The target is a bacterial D-threitol dehydrogenase. The site spans several loops and helices, with a charged patch beside a largely hydrophobic stretch, and the binder is a 123-residue nanobody.

Target sequence: MKPFSELLSLAGRTAVVTGGASGIGLAIAQRLAGQGAVVCLVDRNEKVAEIAVGLGSQHCGVHTDVTDEAAIATACSTILSQLGHVDILVNNAGIALIASAAELETSAWDLTMAINLRAPFLFARALGPAMCKKGFGRIVNIASQAALVALDKHAAYGASKAGILGLTKVLAFEWGPSGVTVNAISPTVVETELGKQVWSGPVGDAFRAQVPTGRFAQPDEIACAVAYLVSNAAAMVNGENLVVDGGYTIR

Starting binder: QVQLVESGGGLVQAGGSLRLSCAASESILDFIAMGWFRQAPGPEREFVATILYYKGFTYYRNSVKGRFTISRDNAKNTVYLQMNNMKPEDTAVYYCAAGDDEYVAQPGYYDYWGQGTQVTVSS

A model of the two together, with the target as the first chain:
Amino acid sequence: MKPFSELLSLAGRTAVVTGGASGIGLAIAQRLAGQGAVVCLVDRNEKVAEIAVGLGSQHCGVHTDVTDEAAIATACSTILSQLGHVDILVNNAGIALIASAAELETSAWDLTMAINLRAPFLFARALGPAMCKKGFGRIVNIASQAALVALDKHAAYGASKAGILGLTKVLAFEWGPSGVTVNAISPTVVETELGKQVWSGPVGDAFRAQVPTGRFAQPDEIACAVAYLVSNAAAMVNGENLVVDGGYTIR
Amino acid sequence: QVQLVESGGGLVQAGGSLRLSCAASESILDFIAMGWFRQAPGPEREFVATILYYKGFTYYRNSVKGRFTISRDNAKNTVYLQMNNMKPEDTAVYYCAAGDDEYVAQPGYYDYWGQGTQVTVSS
Repeated sequence: MKPFSELLSLAGRTAVVTGGASGIGLAIAQRLAGQGAVVCLVDRNEKVAEIAVGLGSQHCGVHTDVTDEAAIATACSTILSQLGHVDILVNNAGIALIASAAELETSAWDLTMAINLRAPFLFARALGPAMCKKGFGRIVNIASQAALVALDKHAAYGASKAGILGLTKVLAFEWGPSGVTVNAISPTVVETELGKQVWSGPVGDAFRAQVPTGRFAQPDEIACAVAYLVSNAAAMVNGENLVVDGGYTIR
Repeated sequence: QVQLVESGGGLVQAGGSLRLSCAASESILDFIAMGWFRQAPGPEREFVATILYYKGFTYYRNSVKGRFTISRDNAKNTVYLQMNNMKPEDTAVYYCAAGDDEYVAQPGYYDYWGQGTQVTVSS
């Protein structure tokens, strides 16, 4: 019986994290690097390469606009050239354009789909076939509680995150025979430095009261769930949506 | 330490125009969003407009759509708000903000704020 810590180790693995320069994505990258992975951050932030080196000199960053299909293809080619292979893909980049459904512009809808749904598909299509050929891969798509329950004024966001659950299942089915697992994580509100002001006061207190654990998630709590799903310990977890929401969606 | 400095506020007659500027101390492309918010008498800052990194996508509060235009000059690290056909209801302190979160029209998701500039629209 192997030690559980050995099963959780990512030593010798390479990982791509989109939206990795800040927030939940950076927390994921830090956790995967801490488990021994070499990480490549993909982000629109022009300082992404500098941020990646801050995690350790072995890590890299690629400046990419994920709304641009050609840019995604170029980024994936660059990553494969630099790392030799990709074992882990975490699709975390996302956007939320909040408006009532009756007032939501088509351009806002299209941008949301391009970032939250199409980009994960394009990264998976670019990197997944090589994972299949090698017989190992882990893909984790960051969805949201909005994929499962209605949040007011979240029509485009909710549709895109529910769509991620569908994409996850199909890729899990097609690539599972080749030793590649594809899963989603659906967090609730995550307390980043940036989010603390929104959730202060009565509105935040009311929302926390609806969460059975009585609090929001921390970024590393999501990162730990990712670290499990991409590990050798999670080999039979495939096509799943792991809800990390303190019980919000089951009430 | 990101610094944002607004300018261009002042007094204008109804139907008139003003242009606000926001000079950033760092590259505005380092953020997902640059936005304008406003605060009339009362506790809450109200979303006005945002310009996103992604293709320079712009998004507006409905009450200003067609009258206000947000734009940017990446080389000067400056964001603008052109306010046309102004109404007394537009009277407020206007704030420039920068954010790096998914939510781009909510004031609590912006970490860096300017000091604000007063805009007054007289009848």

Numbering runs sequentially along each chain, with no antibody scheme. At the start, the binder's CDR1 lies against the target's Arg44–Lys47 loop, CDR2 reaches from target Arg44 to the helix carrying Leu111, and CDR3 follows the target's Gly94–Ile98 loop and extends to Trp199. All structures and binding outcomes here are computed, not measured.

## Mutant 1: positions 103 and 109

The binder bearing Tyr103Leu + Tyr109Lys is predicted to engage the target far less tightly than the starting design. Binder Tyr103 rests against target Ala96, Ile98 and His154 and hydrogen-bonds to the histidine; leucine keeps only Ala96. Binder Lys109 gives up the tyrosine's contact with target Val198 and its hydrogen bond to Trp199. Either loss could be responsible, and the start remains the working design.

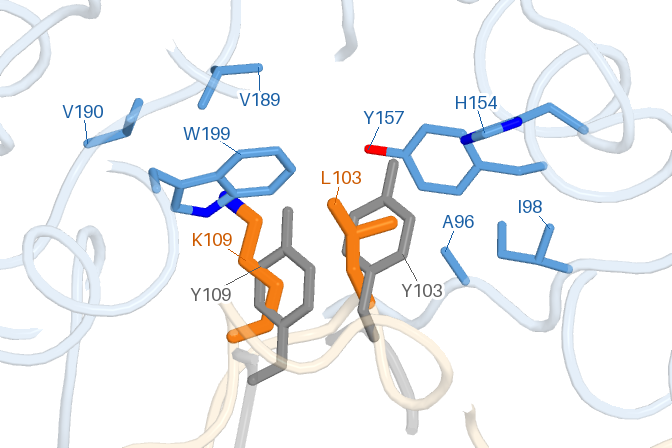
Tyr103Leu + Tyr109Lys near target Ala96, His154 and Trp199, with old side chains gray, new ones orange and target residues blue. In every panel, a dashed line is a polar contact in that particular model; some don't hold up in repeat predictions, and the text doesn't count them.

## Mutant 2: positions 54 and 108

For Tyr54Phe + Gly108Glu, the computed verdict is destabilizing for binding. Binder Phe54 keeps the tyrosine's contacts with target Arg44, Thr67, Ile95 and Ile115, while binder Glu108 settles against target Val198. The contacts offer no clear explanation, though a carboxylate beside a hydrophobic side chain may be costly.

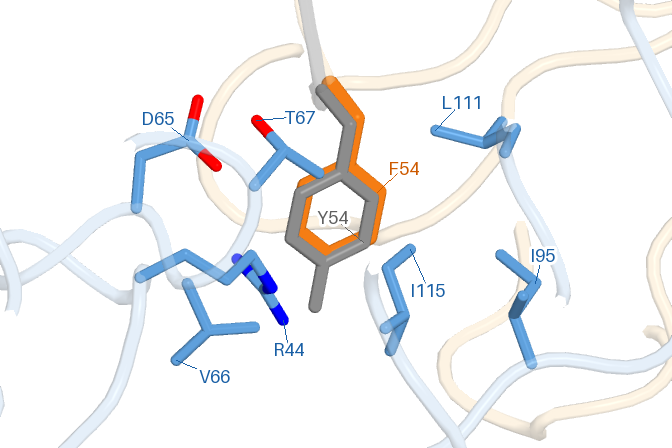
Tyr54Phe among target Arg44, Thr67, Ile95 and Ile115.

## Mutant 3: positions 54 and 57

The Tyr54Glu + Phe57Trp mutant is dropped, with far worse predicted binding. It cannot be placed reliably on the target, so its contacts are unknown. Originally, binder Tyr54 reaches target Ile95 and Ile115, and binder Phe57 covers target Leu97, Ser107, Ala108 and Leu111. A charge or a larger ring may fit these surfaces poorly.

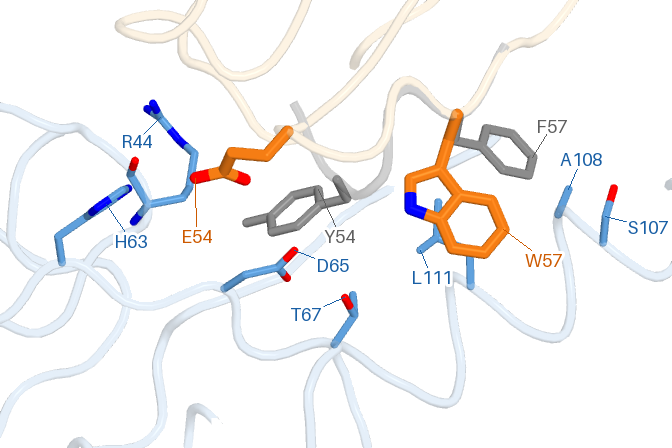
Tyr54Glu + Phe57Trp laid onto the earlier pose, near target Arg44, Thr67 and Leu111.

## Mutant 4: positions 57 and 108

With Phe57Thr + Gly108Trp, the binder is expected to hold the target much less tightly than the working design does. Binder Thr57 only grazes target Leu111, giving up the ring's broad packing. Binder Trp108 meets target Val198, Trp199 and Val203, but that added surface apparently cannot compensate, or brings a cost of its own.

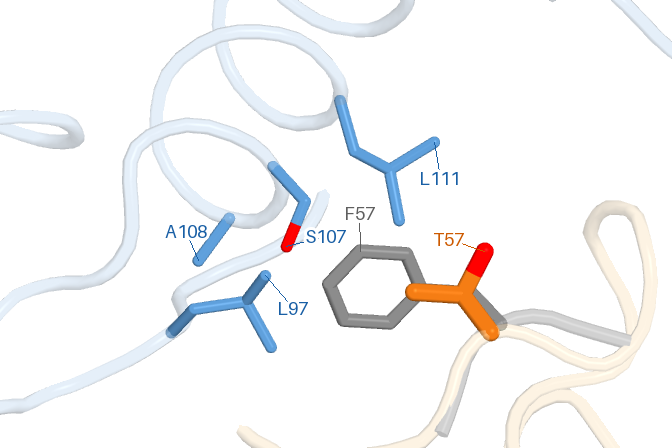
Phe57Thr beside target Leu97, Ser107, Ala108 and Leu111.

## Mutant 5: positions 32 and 100

Ile32Leu + Asp100Asn is modelled as stabilizing for binding, and both changes enter the working design. Binder Leu32 lies against target Arg44, as isoleucine did. Binder Asn100 trades a salt bridge to that arginine and a hydrogen bond to target Ser22 for a hydrogen bond to the arginine. The contacts do not explain the gain; perhaps a neutral amide is cheaper to remove from water.

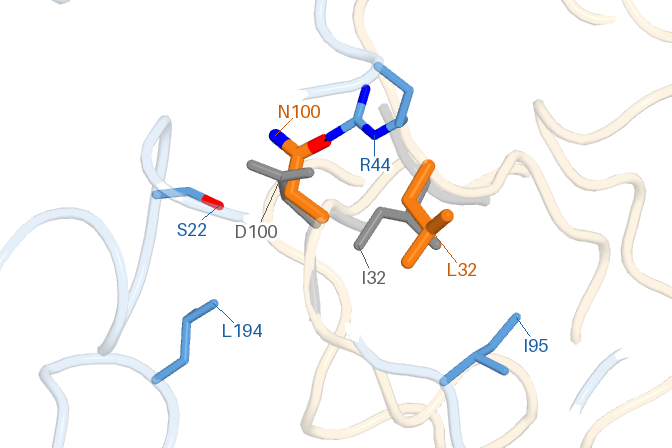
Ile32Leu + Asp100Asn around target Ser22, Arg44 and Ile95.

## Mutant 6: positions 27 and 52

Ser27Tyr + Leu52Phe is one to drop, predicted to bind far worse. Binder residue 27 only brushes target Glu46 either way. Binder Phe52 now presses on target Leu97, but binder Tyr59 loses that leucine and binder Val104 loses target Ile95, which suggests that the ring crowds its neighbours.

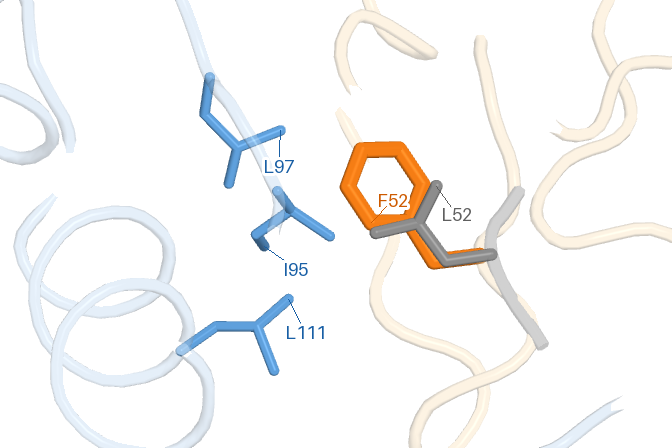
Leu52Phe facing target Ile95, Leu97 and Leu111.

## Mutant 7: positions 100 and 102

The binder carrying Asn100Trp + Glu102Ile engages far less tightly in the prediction. Binder Trp100 loses the hydrogen bond to target Arg44. Binder Ile102 preserves the glutamate's packing and its backbone bond to target Ala96, but cannot hydrogen-bond to target Tyr157. Both positions lose a polar partner, which plausibly accounts for the decline.

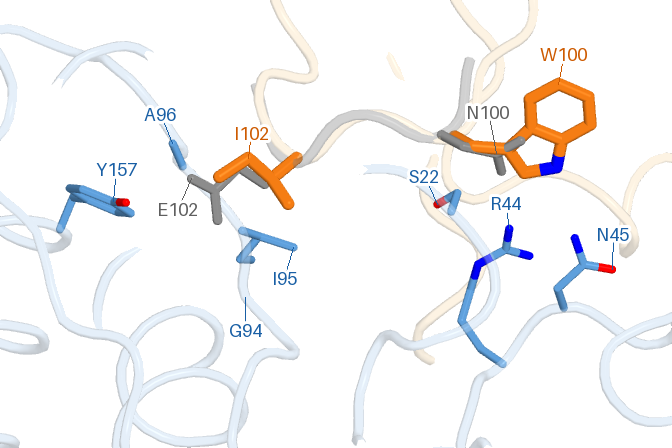
Asn100Trp + Glu102Ile near target Arg44, Ala96 and Tyr157.

## Mutant 8: positions 55 and 103

The prediction for Lys55Arg + Tyr103His is destabilizing. Binder Lys55 only skims target Asp65 and Thr67, whereas arginine approaches the like charge of target Arg118. Binder His103 holds none of the tyrosine's contacts steadily. Repulsion and lost packing may both contribute.

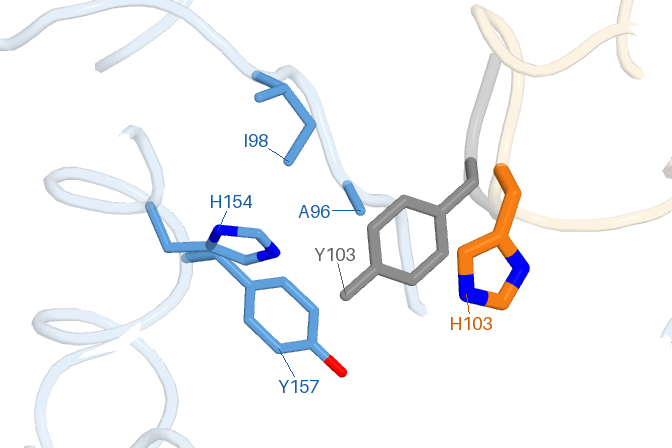
Tyr103His beside target Ala96, Ile98 and His154.

## Mutant 9: positions 59 and 103

The Tyr59Arg + Tyr103Phe mutant is discarded, with much weaker computed binding. Binder Arg59 keeps the hydrogen bond to the backbone of target Ile98 but loses the ring's packing against Leu97 and Ala108. Binder Phe103 retains only target Ala96, hinting that the tyrosine hydroxyl helps seat the ring by bonding to target His154.

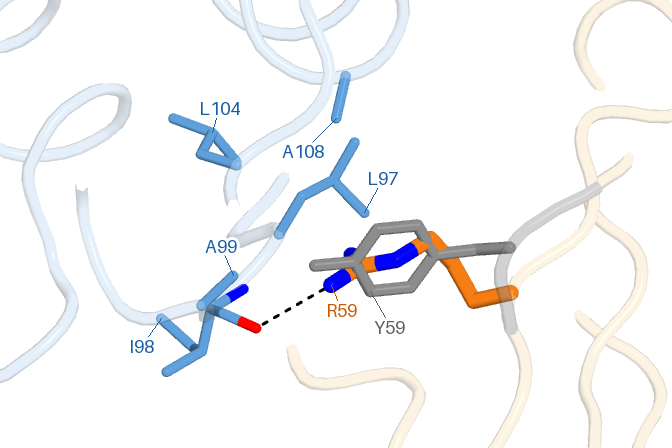
Tyr59Arg near target Leu97, Ile98 and Ala108.

## Mutant 10: positions 31 and 104

With Phe31Ile + Val104Tyr, predicted engagement is far weaker than in the working design. Beforehand, binder Phe31 scarcely reaches target Arg44, and binder Val104 sits against target Ile95. Tyrosine may be too large there, but the mutant has no trustworthy placement to show it.

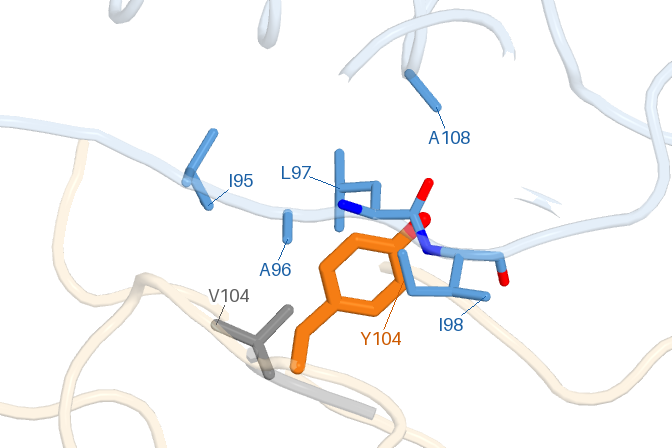
Val104Tyr laid onto the earlier pose, beside target Ile95, Ala96 and Leu97.

## Mutant 11: positions 54 and 103

Tyr54Arg + Tyr103Arg is computed to be strongly destabilizing, and the binder's position is again uncertain. Both changes replace a well-packed ring with a flexible cation. Binder residue 54 also neighbours target Arg44, so repulsion is possible.

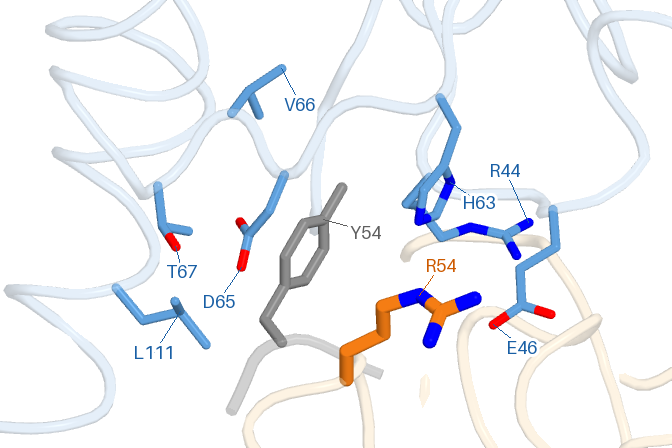
Tyr54Arg laid onto the earlier pose, near target Arg44, Asp65 and Thr67.

## Mutant 12: positions 32 and 102

Leu32Tyr + Glu102Trp is set aside, as it is expected to bind far worse. Binder Tyr32 still leans on target Arg44. Binder Trp102 keeps the backbone bond to target Ala96 and reaches Asn92 and Ile142, but loses target Ile95 and the hydrogen bond to Tyr157. That bond also disappears with isoleucine, so it may matter more than added bulk.

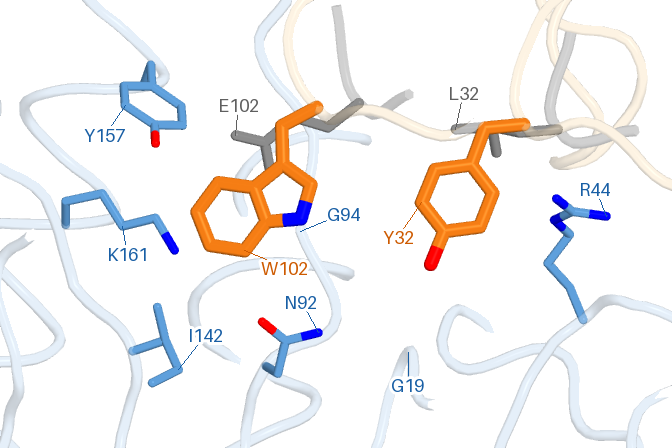
Leu32Tyr + Glu102Trp among target Arg44, Asn92, Ile142 and Tyr157.

## Mutant 13: position 26

The binder bearing Glu26Asp is predicted to engage about as tightly as the working design, and the change is not carried forward. Both acids form a salt bridge with target Lys47, whose flexible side chain probably absorbs the difference in length.

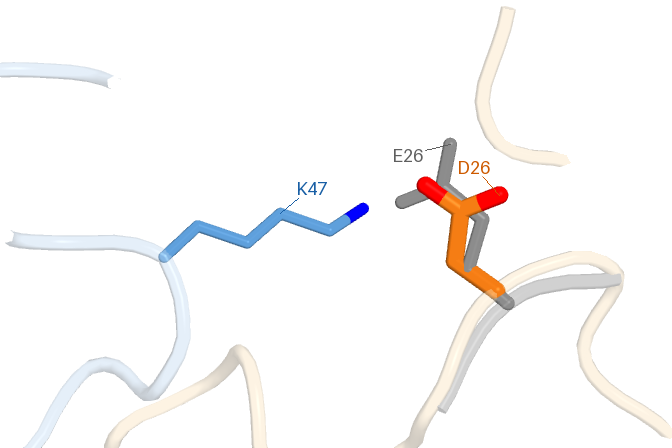
Glu26Asp opposite target Lys47.

## Mutant 14: positions 29 and 30

For Leu29Gly + Asp30Thr, the modelled verdict is stabilizing, and this becomes the working design. Binder Gly29 exchanges side-chain packing against target Glu46 for a backbone-to-backbone hydrogen bond with it. Binder Thr30 gives up the salt bridge to target Lys47, rests against both Glu46 and Lys47, and shifts a backbone bond from target Arg44 to Asn45. It also removes a negative charge from beside target Glu46. Less repulsion and a closer backbone fit are both plausible causes.

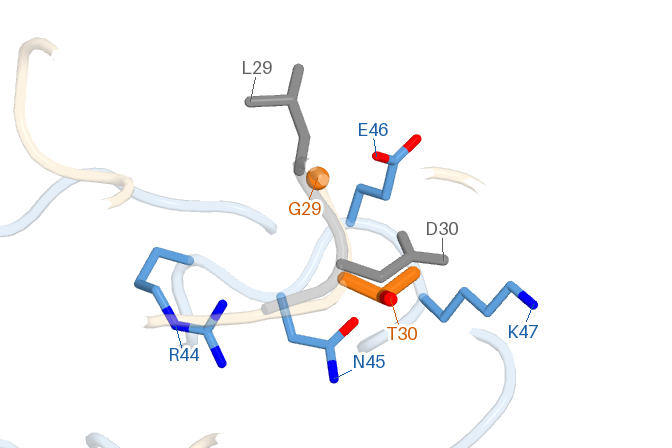
Leu29Gly + Asp30Thr along target Arg44, Asn45, Glu46 and Lys47.

## Mutant 15: positions 27 and 30

The Ser27Lys + Thr30Gly mutant is dropped for worse predicted binding. Binder Ser27 by now hydrogen-bonds to target Glu46, and lysine finds no lasting partner despite its complementary charge. Binder Gly30 loses the threonine's packing, while binder Gly29 and Phe31 lose backbone bonds to target Glu46 and Arg44, respectively. Consecutive glycines may leave the loop too loose.

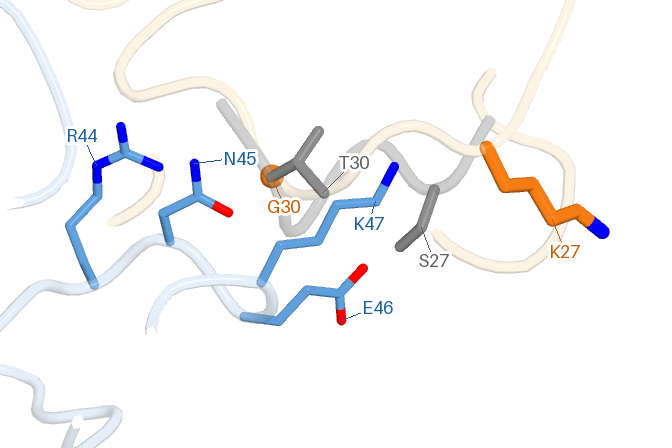
Ser27Lys + Thr30Gly beside the target's Arg44–Lys47 loop.

## Mutant 16: position 53

With Tyr53Asp, the binder is predicted to engage more tightly, and the change is kept. The tyrosine lies against target Arg44 and Asp65 and hydrogen-bonds to His63. Aspartate retains only the arginine, but adds a salt bridge to it. This change stands alone, so it earns the credit, probably through charge pairing.

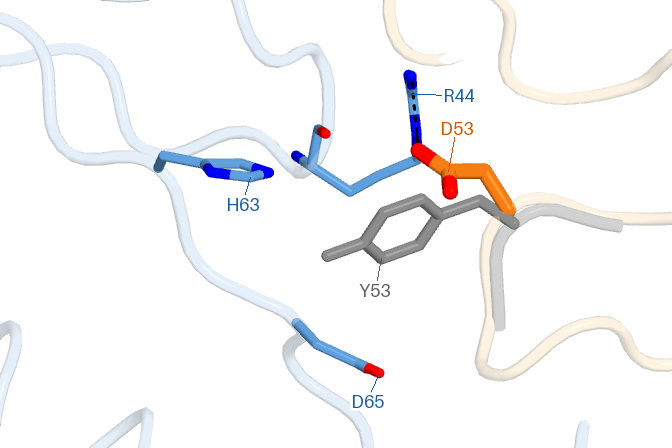
Tyr53Asp near target Arg44, His63 and Asp65.

## Mutant 17: positions 105 and 111

Ala105Asn + Asp111Glu is computed to stabilize binding and joins the working design. Where alanine had no steady contact, binder Asn105 nestles against target Leu97 and Ile98 and hydrogen-bonds to the Ile98 backbone, as binder Tyr59 ceases to. The binder's longer Glu111 reaches target Leu194 more fully. Binder Val104 also gains a backbone bond to target Ala96, and binder Gln106 meets target Ile98. A closer fit along this loop may explain the gain, though neither change is tested alone.

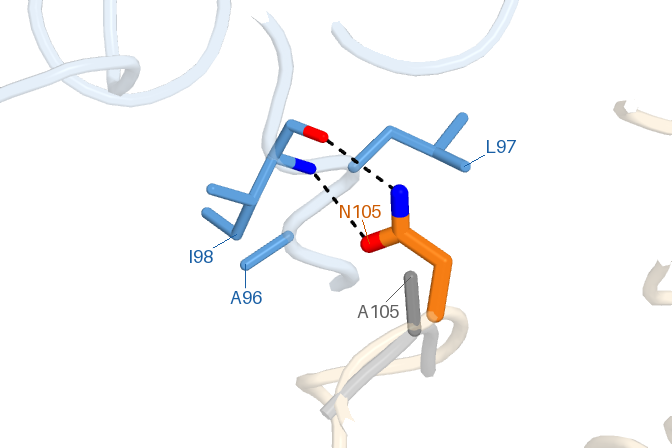
Ala105Asn beside target Ala96, Leu97 and Ile98.

## The resulting design

The best design carries Leu29Gly + Asp30Thr + Ile32Leu + Tyr53Asp + Asp100Asn + Ala105Asn + Asp111Glu. It is predicted to bind far better than the start, with a confidently modelled interface.

Final binder: QVQLVESGGGLVQAGGSLRLSCAASESIGTFLAMGWFRQAPGPEREFVATILDYKGFTYYRNSVKGRFTISRDNAKNTVYLQMNNMKPEDTAVYYCAAGNDEYVNQPGYYEYWGQGTQVTVSS

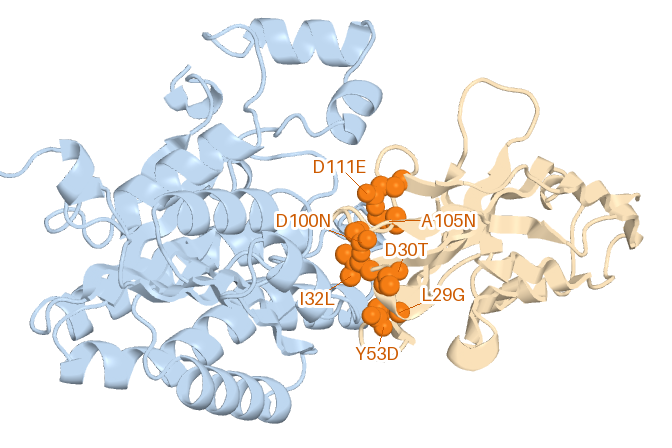
The final complex, with the target pale blue, the binder pale orange and side chains that differ from the start as orange spheres.

## What this target wants

At the target's Arg44–Lys47 loop, the predictions favor backbone hydrogen bonds and compact side chains: binder Ser27, Gly29 and Thr30 along the loop, with Leu32, Asp53 and Asn100 around target Arg44. Charge appears to depend on placement, since an acid helps at binder position 53, while acids at 30 and 100 are removed in improved designs.

Along the target's Gly94–Ile98 loop, they favor side chains that both pack and hydrogen-bond: binder Glu102 to target Tyr157, binder Tyr103 to target His154, and binder Asn105 to the loop's backbone, with a small valine at 104. The binder's aromatic Tyr54, Phe57, Tyr59 and Tyr109 cover the surrounding helices.

The predictions argue against replacing those rings with charged or small residues, adding bulk at binder positions 52, 100, 102, 104 or 108, and placing like charges near target Glu46 or Arg118. Most of these preferences come from paired changes, so they are less certain individually than the predicted benefit of binder Asp53.